A tryptophan, flanked by alanine and aspartate on a largely helical surface, marks the binding site on this target, a DUF357 domain-containing protein from Candidatus Thermoplasmatota. The binder is a 63-residue miniprotein that lays two helices across the site. All structures and outcomes here are computed, and none has been measured.

Target sequence: MIGIFGDELRVHLDKYLNRILELVRCAKAEPGGRGVLEMARRYAEDAAYFRSRGMLVEAFEAMTIAWAYVDALASLGLARVPEEFQDILAAGKVKRRS

Starting binder: MSKKVKVSEAYREAVYEAFEENFRPLIEAADSEEDRETVERFLERMFDLFIDVVEDYLEELAQ

In silico complex, binder last:
Amino acid sequence: MIGIFGDELRVHLDKYLNRILELVRCAKAEPGGRGVLEMARRYAEDAAYFRSRGMLVEAFEAMTIAWAYVDALASLGLARVPEEFQDILAAGKVKRRS
Amino acid sequence: MSKKVKVSEAYREAVYEAFEENFRPLIEAADSEEDRETVERFLERMFDLFIDVVEDYLEELAQ
Repeated sequence: MIGIFGDELRVHLDKYLNRILELVRCAKAEPGGRGVLEMARRYAEDAAYFRSRGMLVEAFEAMTIAWAYVDALASLGLARVPEEFQDILAAGKVKRRS
Repeated sequence: MSKKVKVSEAYREAVYEAFEENFRPLIEAADSEEDRETVERFLERMFDLFIDVVEDYLEELAQ
């Protein structure tokens, strides 16, 4: 057991995993993005499975992959993401224009 | 316009900032310098994975 690190990892994972699961379920794919959105949903479900088994590192990895796919889709205009999730997308945080 | 693609520096910085902000509590909870370095190394691995996934997808679209 990693102790305090394991407890903090679990708390942090639970916070963001729930948001990522909602994100992939609420996102709407444009025609060119549907296959990748489905892939993101599968990775998010895998993350939930790994979390339920106490496999925290594996859960973080799967969640990160799901997160990356949705972010890429959003940045390309291939998925529409509800406003409430824009704060966790890197595409919405790009600050430099030139 | 199709070409081999890397993410922009601005996007890379935004992803890194998101990872740092979202995972700072884990870094601050570390009991020792070794644990902090372990957390930081883990986060760098997740950041690299995120960027790799995005770039792999962008390159696939460029083909």

Mutations are always in the binder. Each variant is compared with the parent, the best design so far, which carries forward unless a variant replaces it.

## Variant 1

Binder A10 grazes target V94, A29 meets target E8, M46 lies against target F60 and E61, and F50 covers target T64, W67, A68 and D71. What does A10Q+A29S+M46N+F50L do?

Result: It is predicted to be severely damaging, and no reliable complex emerges. Shrinking two central hydrophobic side chains, one to a polar amide, probably hollows out the interface.

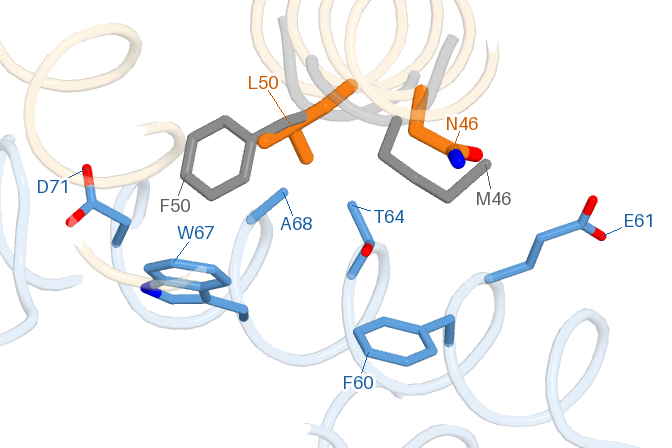
F50L and M46N, overlaid on the parent's pose near target F60, E61, W67 and D71, with old side chains gray, new ones orange and target residues blue. These views use one predicted model apiece and draw its polar contacts as dashes; the text goes by what most predictions agree on, which may be fewer bonds.

## Variant 2

Binder R45 forms a salt bridge with target E61, beside M46. L58 touches target L76, and E17 has no lasting partner. How does E17A+R45I+M46L+L58A fare?

Result: The variant is far less likely to bind, by the model, and cannot be placed with confidence. Isoleucine cannot keep the salt bridge and alanine offers less surface, but the individual costs are unknown.

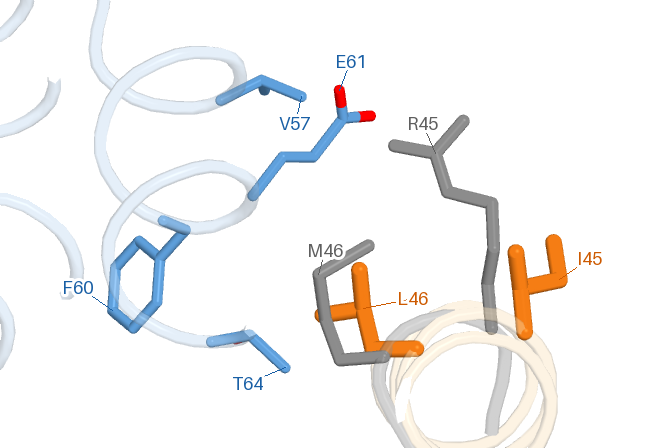
M46L and R45I, overlaid on the parent's pose near target V57, F60, E61 and T64.

## Variant 3

Binder F19 rests on target W67, and L49 on target E61, T64 and I65. What follows from F19I+L49K?

Result: The pair is predicted to be neutral. I19 still meets target W67, while K49 keeps target T64 and I65 without pairing with E61. Lysine's long hydrocarbon stem may stand in for leucine.

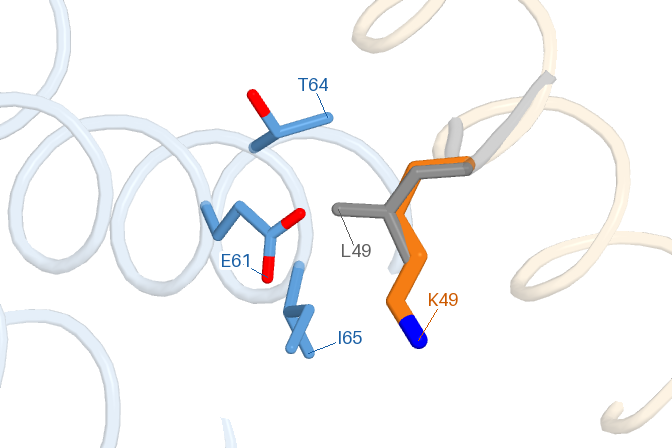
L49K beside target E61, T64 and I65.

## Variant 4

Binder F42 sits against target V57 and F60, sharing the latter with M46. What is the effect of F42W+M46L?

Result: It is predicted to diminish binding sharply, leaving the pose uncertain. Tryptophan may be too bulky, or branched leucine may fit worse than flexible methionine. M46L also appears in variant 2, though never alone.

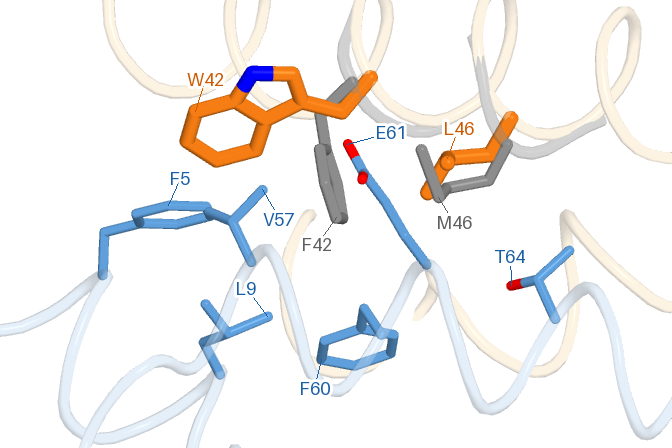
F42W and M46L, overlaid on the parent's pose near target F5, V57, F60 and E61.

## Variant 5

Binder Y11 hydrogen-bonds to target D71 and touches target A90 and V94. Binder A10, A29 and L58 meet target V94 (faintly), E8 and L76, respectively. What about A10E+Y11R+A29P+L58I?

Result: This set is predicted to be deleterious, with no dependable pose. Proline may disrupt the first helix, and arginine may poorly replace the aromatic ring.

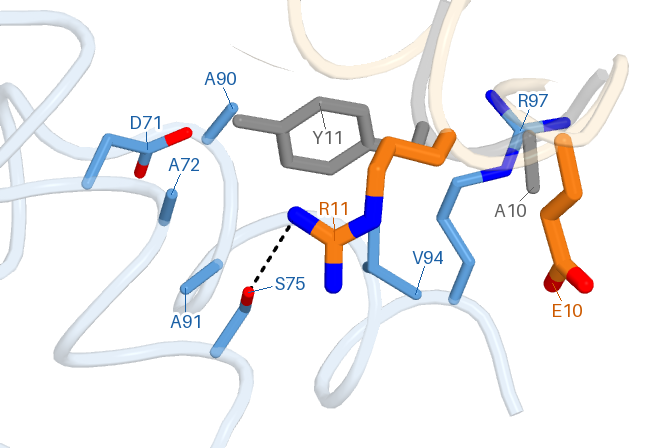
Y11R and A10E near target D71, A90, V94 and R97.

## Variant 6

Binder V54 faces target A68 and A72. How does V54L compare?

Result: This single mutation is predicted to be highly damaging, and the model finds no convincing placement. The target's small alanines probably let the helices approach so closely that a longer side chain has no room.

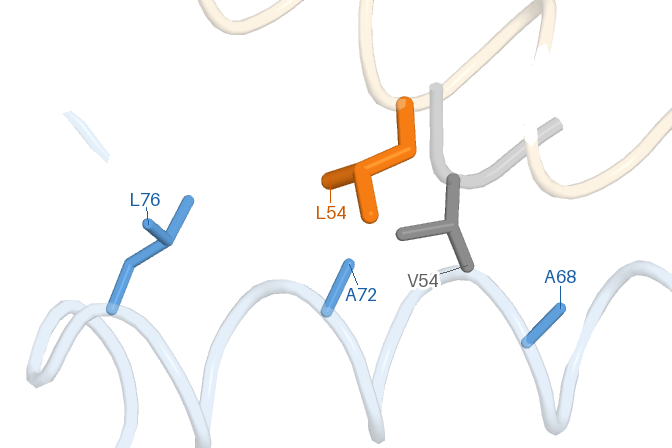
V54L near target A68, A72 and L76.

## Variant 7

Binder A18 only brushes target K93, while F50 spans target T64, W67, A68 and D71. What does A18I+F50Y do?

Result: It is predicted to boost binding greatly and becomes the parent. I18 reaches target W67, I88, L89, A90 and K93. Y50 keeps the ring's contacts and adds a hydrogen bond to target D71. Filling a gap and satisfying a carboxylate could both help.

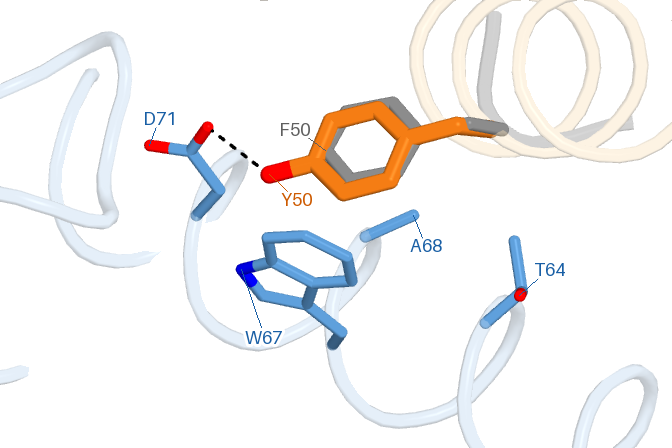
F50Y among target T64, W67, A68 and D71.

## Variant 8

Binder N22 touches target Y16 and makes a backbone hydrogen bond with it. Where does N22M lead?

Result: The mutation is predicted to be tolerated, with no clear gain, and is not kept. M22 reaches target Y16, F60 and W67. Losing the hydrogen bond and some neighboring contacts may offset this wider coverage.

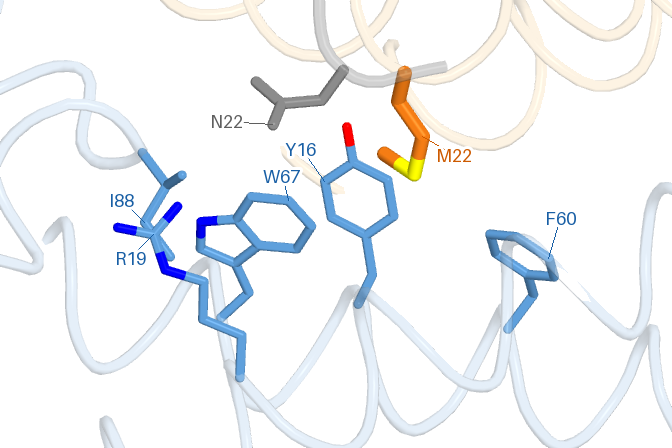
N22M near target Y16, F60 and W67.

## Variant 9

Binder Y11 hydrogen-bonds to target D71 and lies against target A90, while L58 meets target L76. How does Y11F+L58E fare?

Result: The variant is less likely to bind, by the model, and its pose shifts. F11 moves to target V94 and R96, and E58 forms a salt bridge with that arginine. The new pairing apparently fails to repay the contacts left behind.

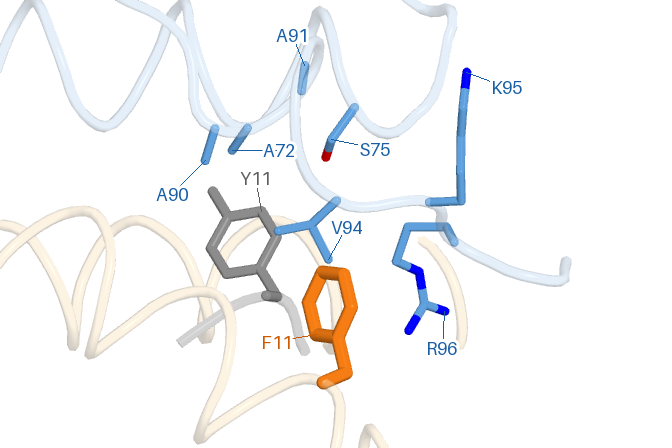
Y11F near target A90, V94 and R96.

## Variant 10

Binder V53 nestles among target I65, A68 and Y69. What happens with V53A?

Result: A large drop in binding is predicted. A53 hardly reaches those residues, and distant contacts with target E8, L9 and L13 disappear. Valine's two methyl groups probably fill a hollow and steady the whole binder.

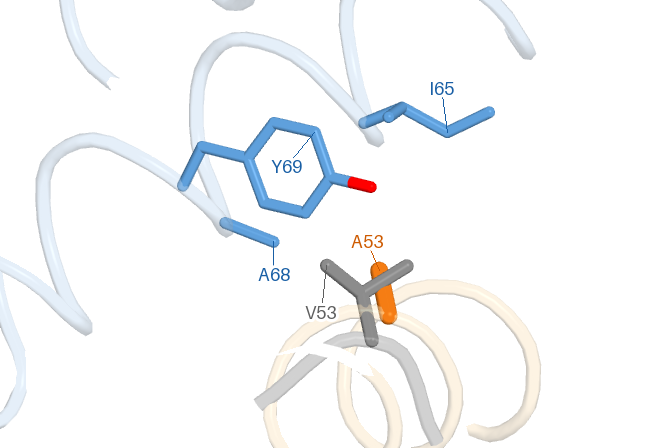
V53A beside target I65, A68 and Y69.

## Variant 11

Binder Y57 touches target V36, Y69, A72, L73 and L76. What is the effect of Y57A?

Result: It is predicted to be beneficial and is carried forward. A57 retains only target Y69, but binder L61 now reaches target V36, L73 and L76. The ring may have been keeping that leucine from a patch it suits better.

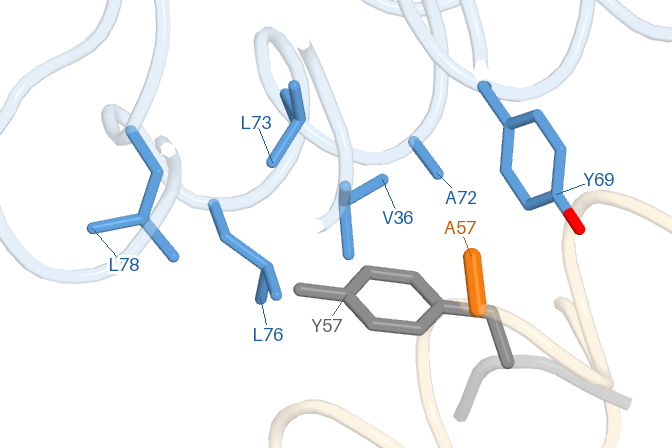
Y57A near target V36, Y69, L73 and L76.

## Variant 12

Binder N22 meets target Y16, and Y50 lies across target T64, W67 and A68 while hydrogen-bonding to D71. What does N22S+Y50R do?

Result: The pair is predicted to be strongly deleterious. S22 hydrogen-bonds to target Y16. R50 gains a salt bridge with target D71 and a hydrogen bond to the target I88 backbone, but leaves T64. Charge pairing may be a poor substitute for a flat ring.

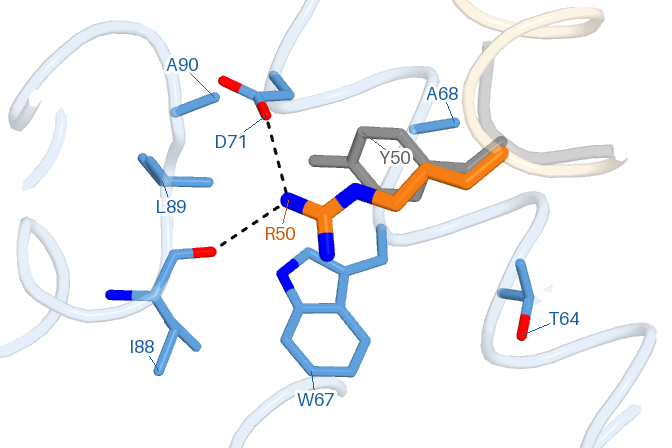
Y50R near target T64, W67, D71 and I88.

## Variant 13

Binder I18 contacts target W67, the I88–A90 stretch and K93, while F23 touches target Y16, F60 and W67. How does I18A+F23I compare?

Result: Binding is predicted to diminish greatly. A18 only skims the target, and I23 keeps just target Y16. Both mutations withdraw from target W67, probably leaving it poorly covered.

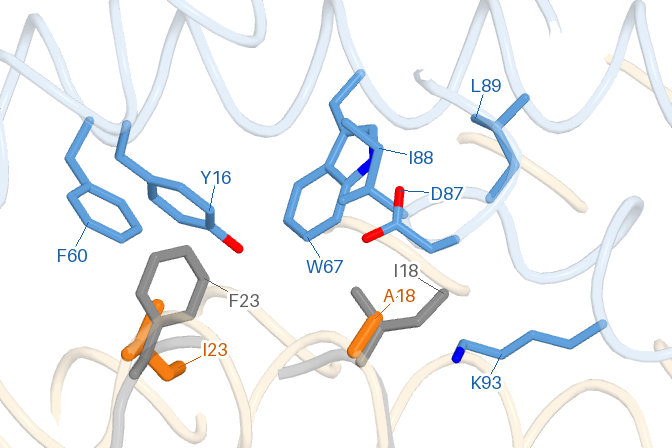
I18A and F23I near target Y16, F60, W67 and I88.

## Variant 14

Binder I18 and Y50 both touch target W67, V53 sits among target I65, A68 and Y69, and E60 grazes target M39. What follows from I18N+Y50H+V53A+E60L?

Result: The combination is predicted to be damaging. N18 hydrogen-bonds to target K93 and the I88 backbone, H50 keeps the bond to target D71, and L60 settles against target M39. A53 loses target A68 and is a likely contributor, given variant 10.

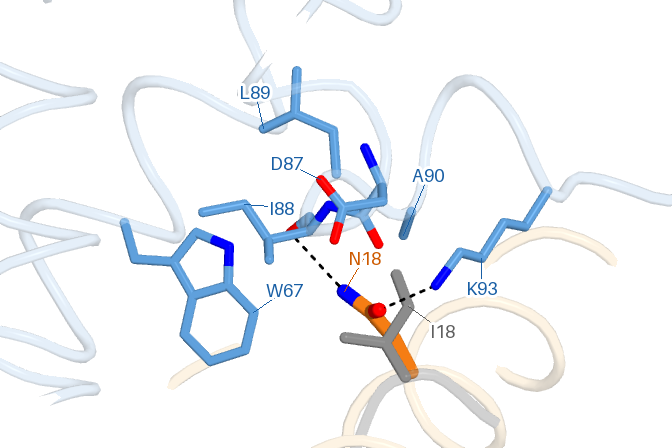
I18N near target W67, I88 and K93.

## Variant 15

Binder Y11 hydrogen-bonds to target D71, I18 lies between target W67 and K93, N22 meets target Y16, and V39 skims target I4 and L9. What about Y11F+I18N+N22M+V39L?

Result: This variant is more likely to bind, by the model, and becomes the parent. F11 rests on target D71, A90 and A91. N18 touches target W67 and hydrogen-bonds to K93 and the I88 backbone. M22 spans target Y16, F60 and W67, and L39 reaches target F5. Polar pairing and broader hydrophobic contact may combine, but no single mutation can take the credit.

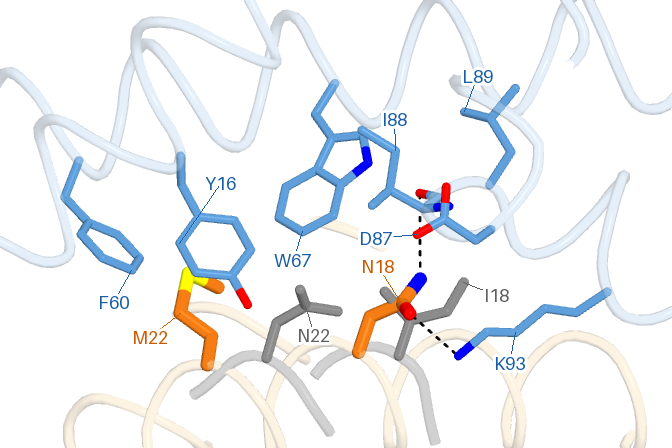
I18N and N22M near target Y16, F60, W67, I88 and K93.

## Variant 16

Binder A14 sits against target A90 and K93, and Y50 bridges target T64, W67, A68 and D71. How does A14Y+Y50V fare?

Result: It is predicted to be very damaging, with no trustworthy pose. Tyrosine may crowd position 14, while valine at 50 supplies neither ring nor hydroxyl.

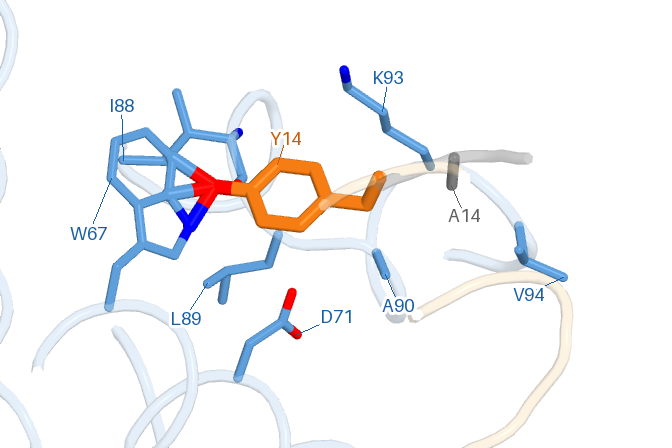
A14Y near target I88, A90, K93 and V94.

## Variant 17

Binder M22 touches target Y16, F60 and W67, and E60 brushes target M39. What does M22L+E60L do?

Result: The prediction is neutral, so the parent stays. L22 loses target F60 but keeps W67 and Y16, making a backbone hydrogen bond with the latter. L60 remains peripheral. Both positions seem to allow some variety.

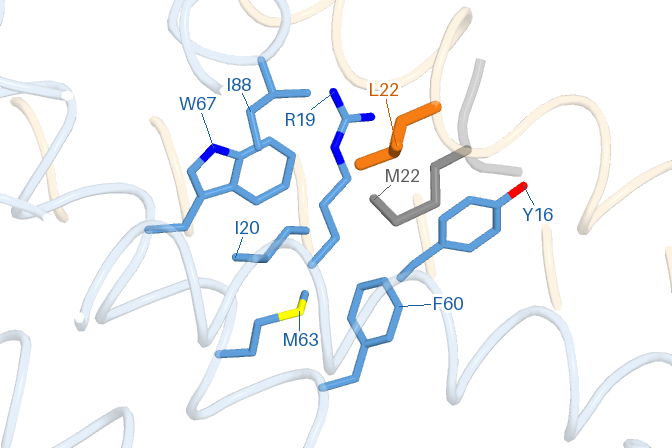
M22L near target Y16, F60 and W67.

## Variant 18

Binder A10 grazes target V94, and V15 grazes target D71 and A90. L26 touches target E8, L9 and H12, and Y50 hydrogen-bonds to target D71. Where does A10I+V15L+L26R+Y50W lead?

Result: The variant is much less likely to bind, by the model. I10 meets target V94, and L15 stays marginal. R26 pairs with target E8 but leaves L9, and W50 loses target D71. Those two losses plausibly outweigh the gains.

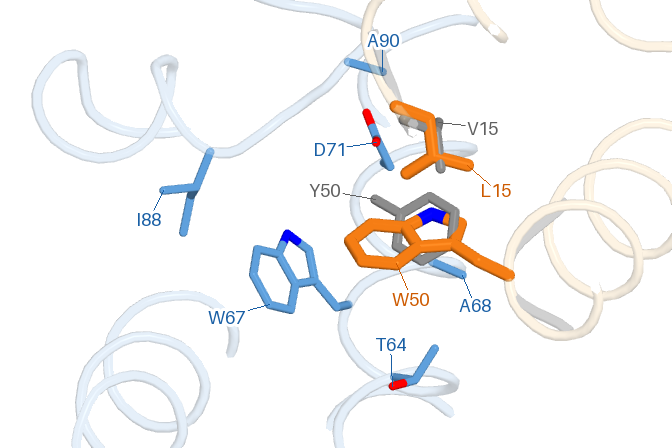
Y50W and V15L near target W67, A68, D71 and A90.

## Variant 19

Binder L26 lies against target E8, L9 and H12, and L49 against target E61, T64 and I65. What is the effect of L26F+L49P?

Result: It is predicted to be severely deleterious, and the placement becomes unreliable. Proline probably distorts the second helix, though phenylalanine could also crowd its site.

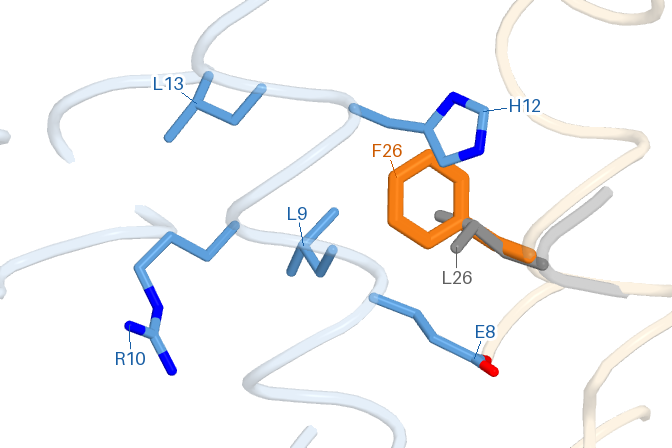
L26F, overlaid on the parent's pose near target E8, L9, H12 and L13.

## What this target favors

The best design is variant 15, which differs from the start by Y11F+A18N+N22M+V39L+F50Y+Y57A. It is far more likely to bind, by the model, and its predicted interface is confident.

Final binder: MSKKVKVSEAFREAVYENFEEMFRPLIEAADSEEDRETLERFLERMFDLYIDVVEDALEELAQ

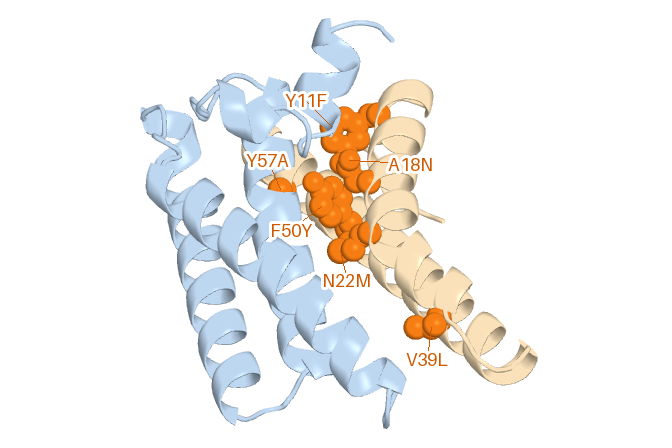
The final complex, with the target pale blue, the binder pale orange and side chains that differ from the start as orange spheres.

The predictions favor a closely fitted hydrophobic second helix. Binder F42 and M46 cover target F60, and Y50 lies against target W67 while hydrogen-bonding to D71. Valine suits positions 53 and 54, around target A68, and alanine at 57 lets L61 reach target V36, L73 and L76. The favored design also retains the salt bridge from binder R45 to target E61.

On the first helix, the predictions favor a side chain at 18 that engages target I88 and K93, through either isoleucine's bulk or asparagine's hydrogen bonds. Binder F11 and a small A14 meet target A90, F23 meets target F60, and L26 meets target L9 and H12. Positions 19, 22 and 49 accept some substitutions.

The clearest things to avoid are alanine at 53 and leucine at 54, each predicted to be very damaging alone. Variants with mutations made in combination also argue against helix prolines, replacing M46 or Y50, and trading hydrophobic contacts for new salt bridges.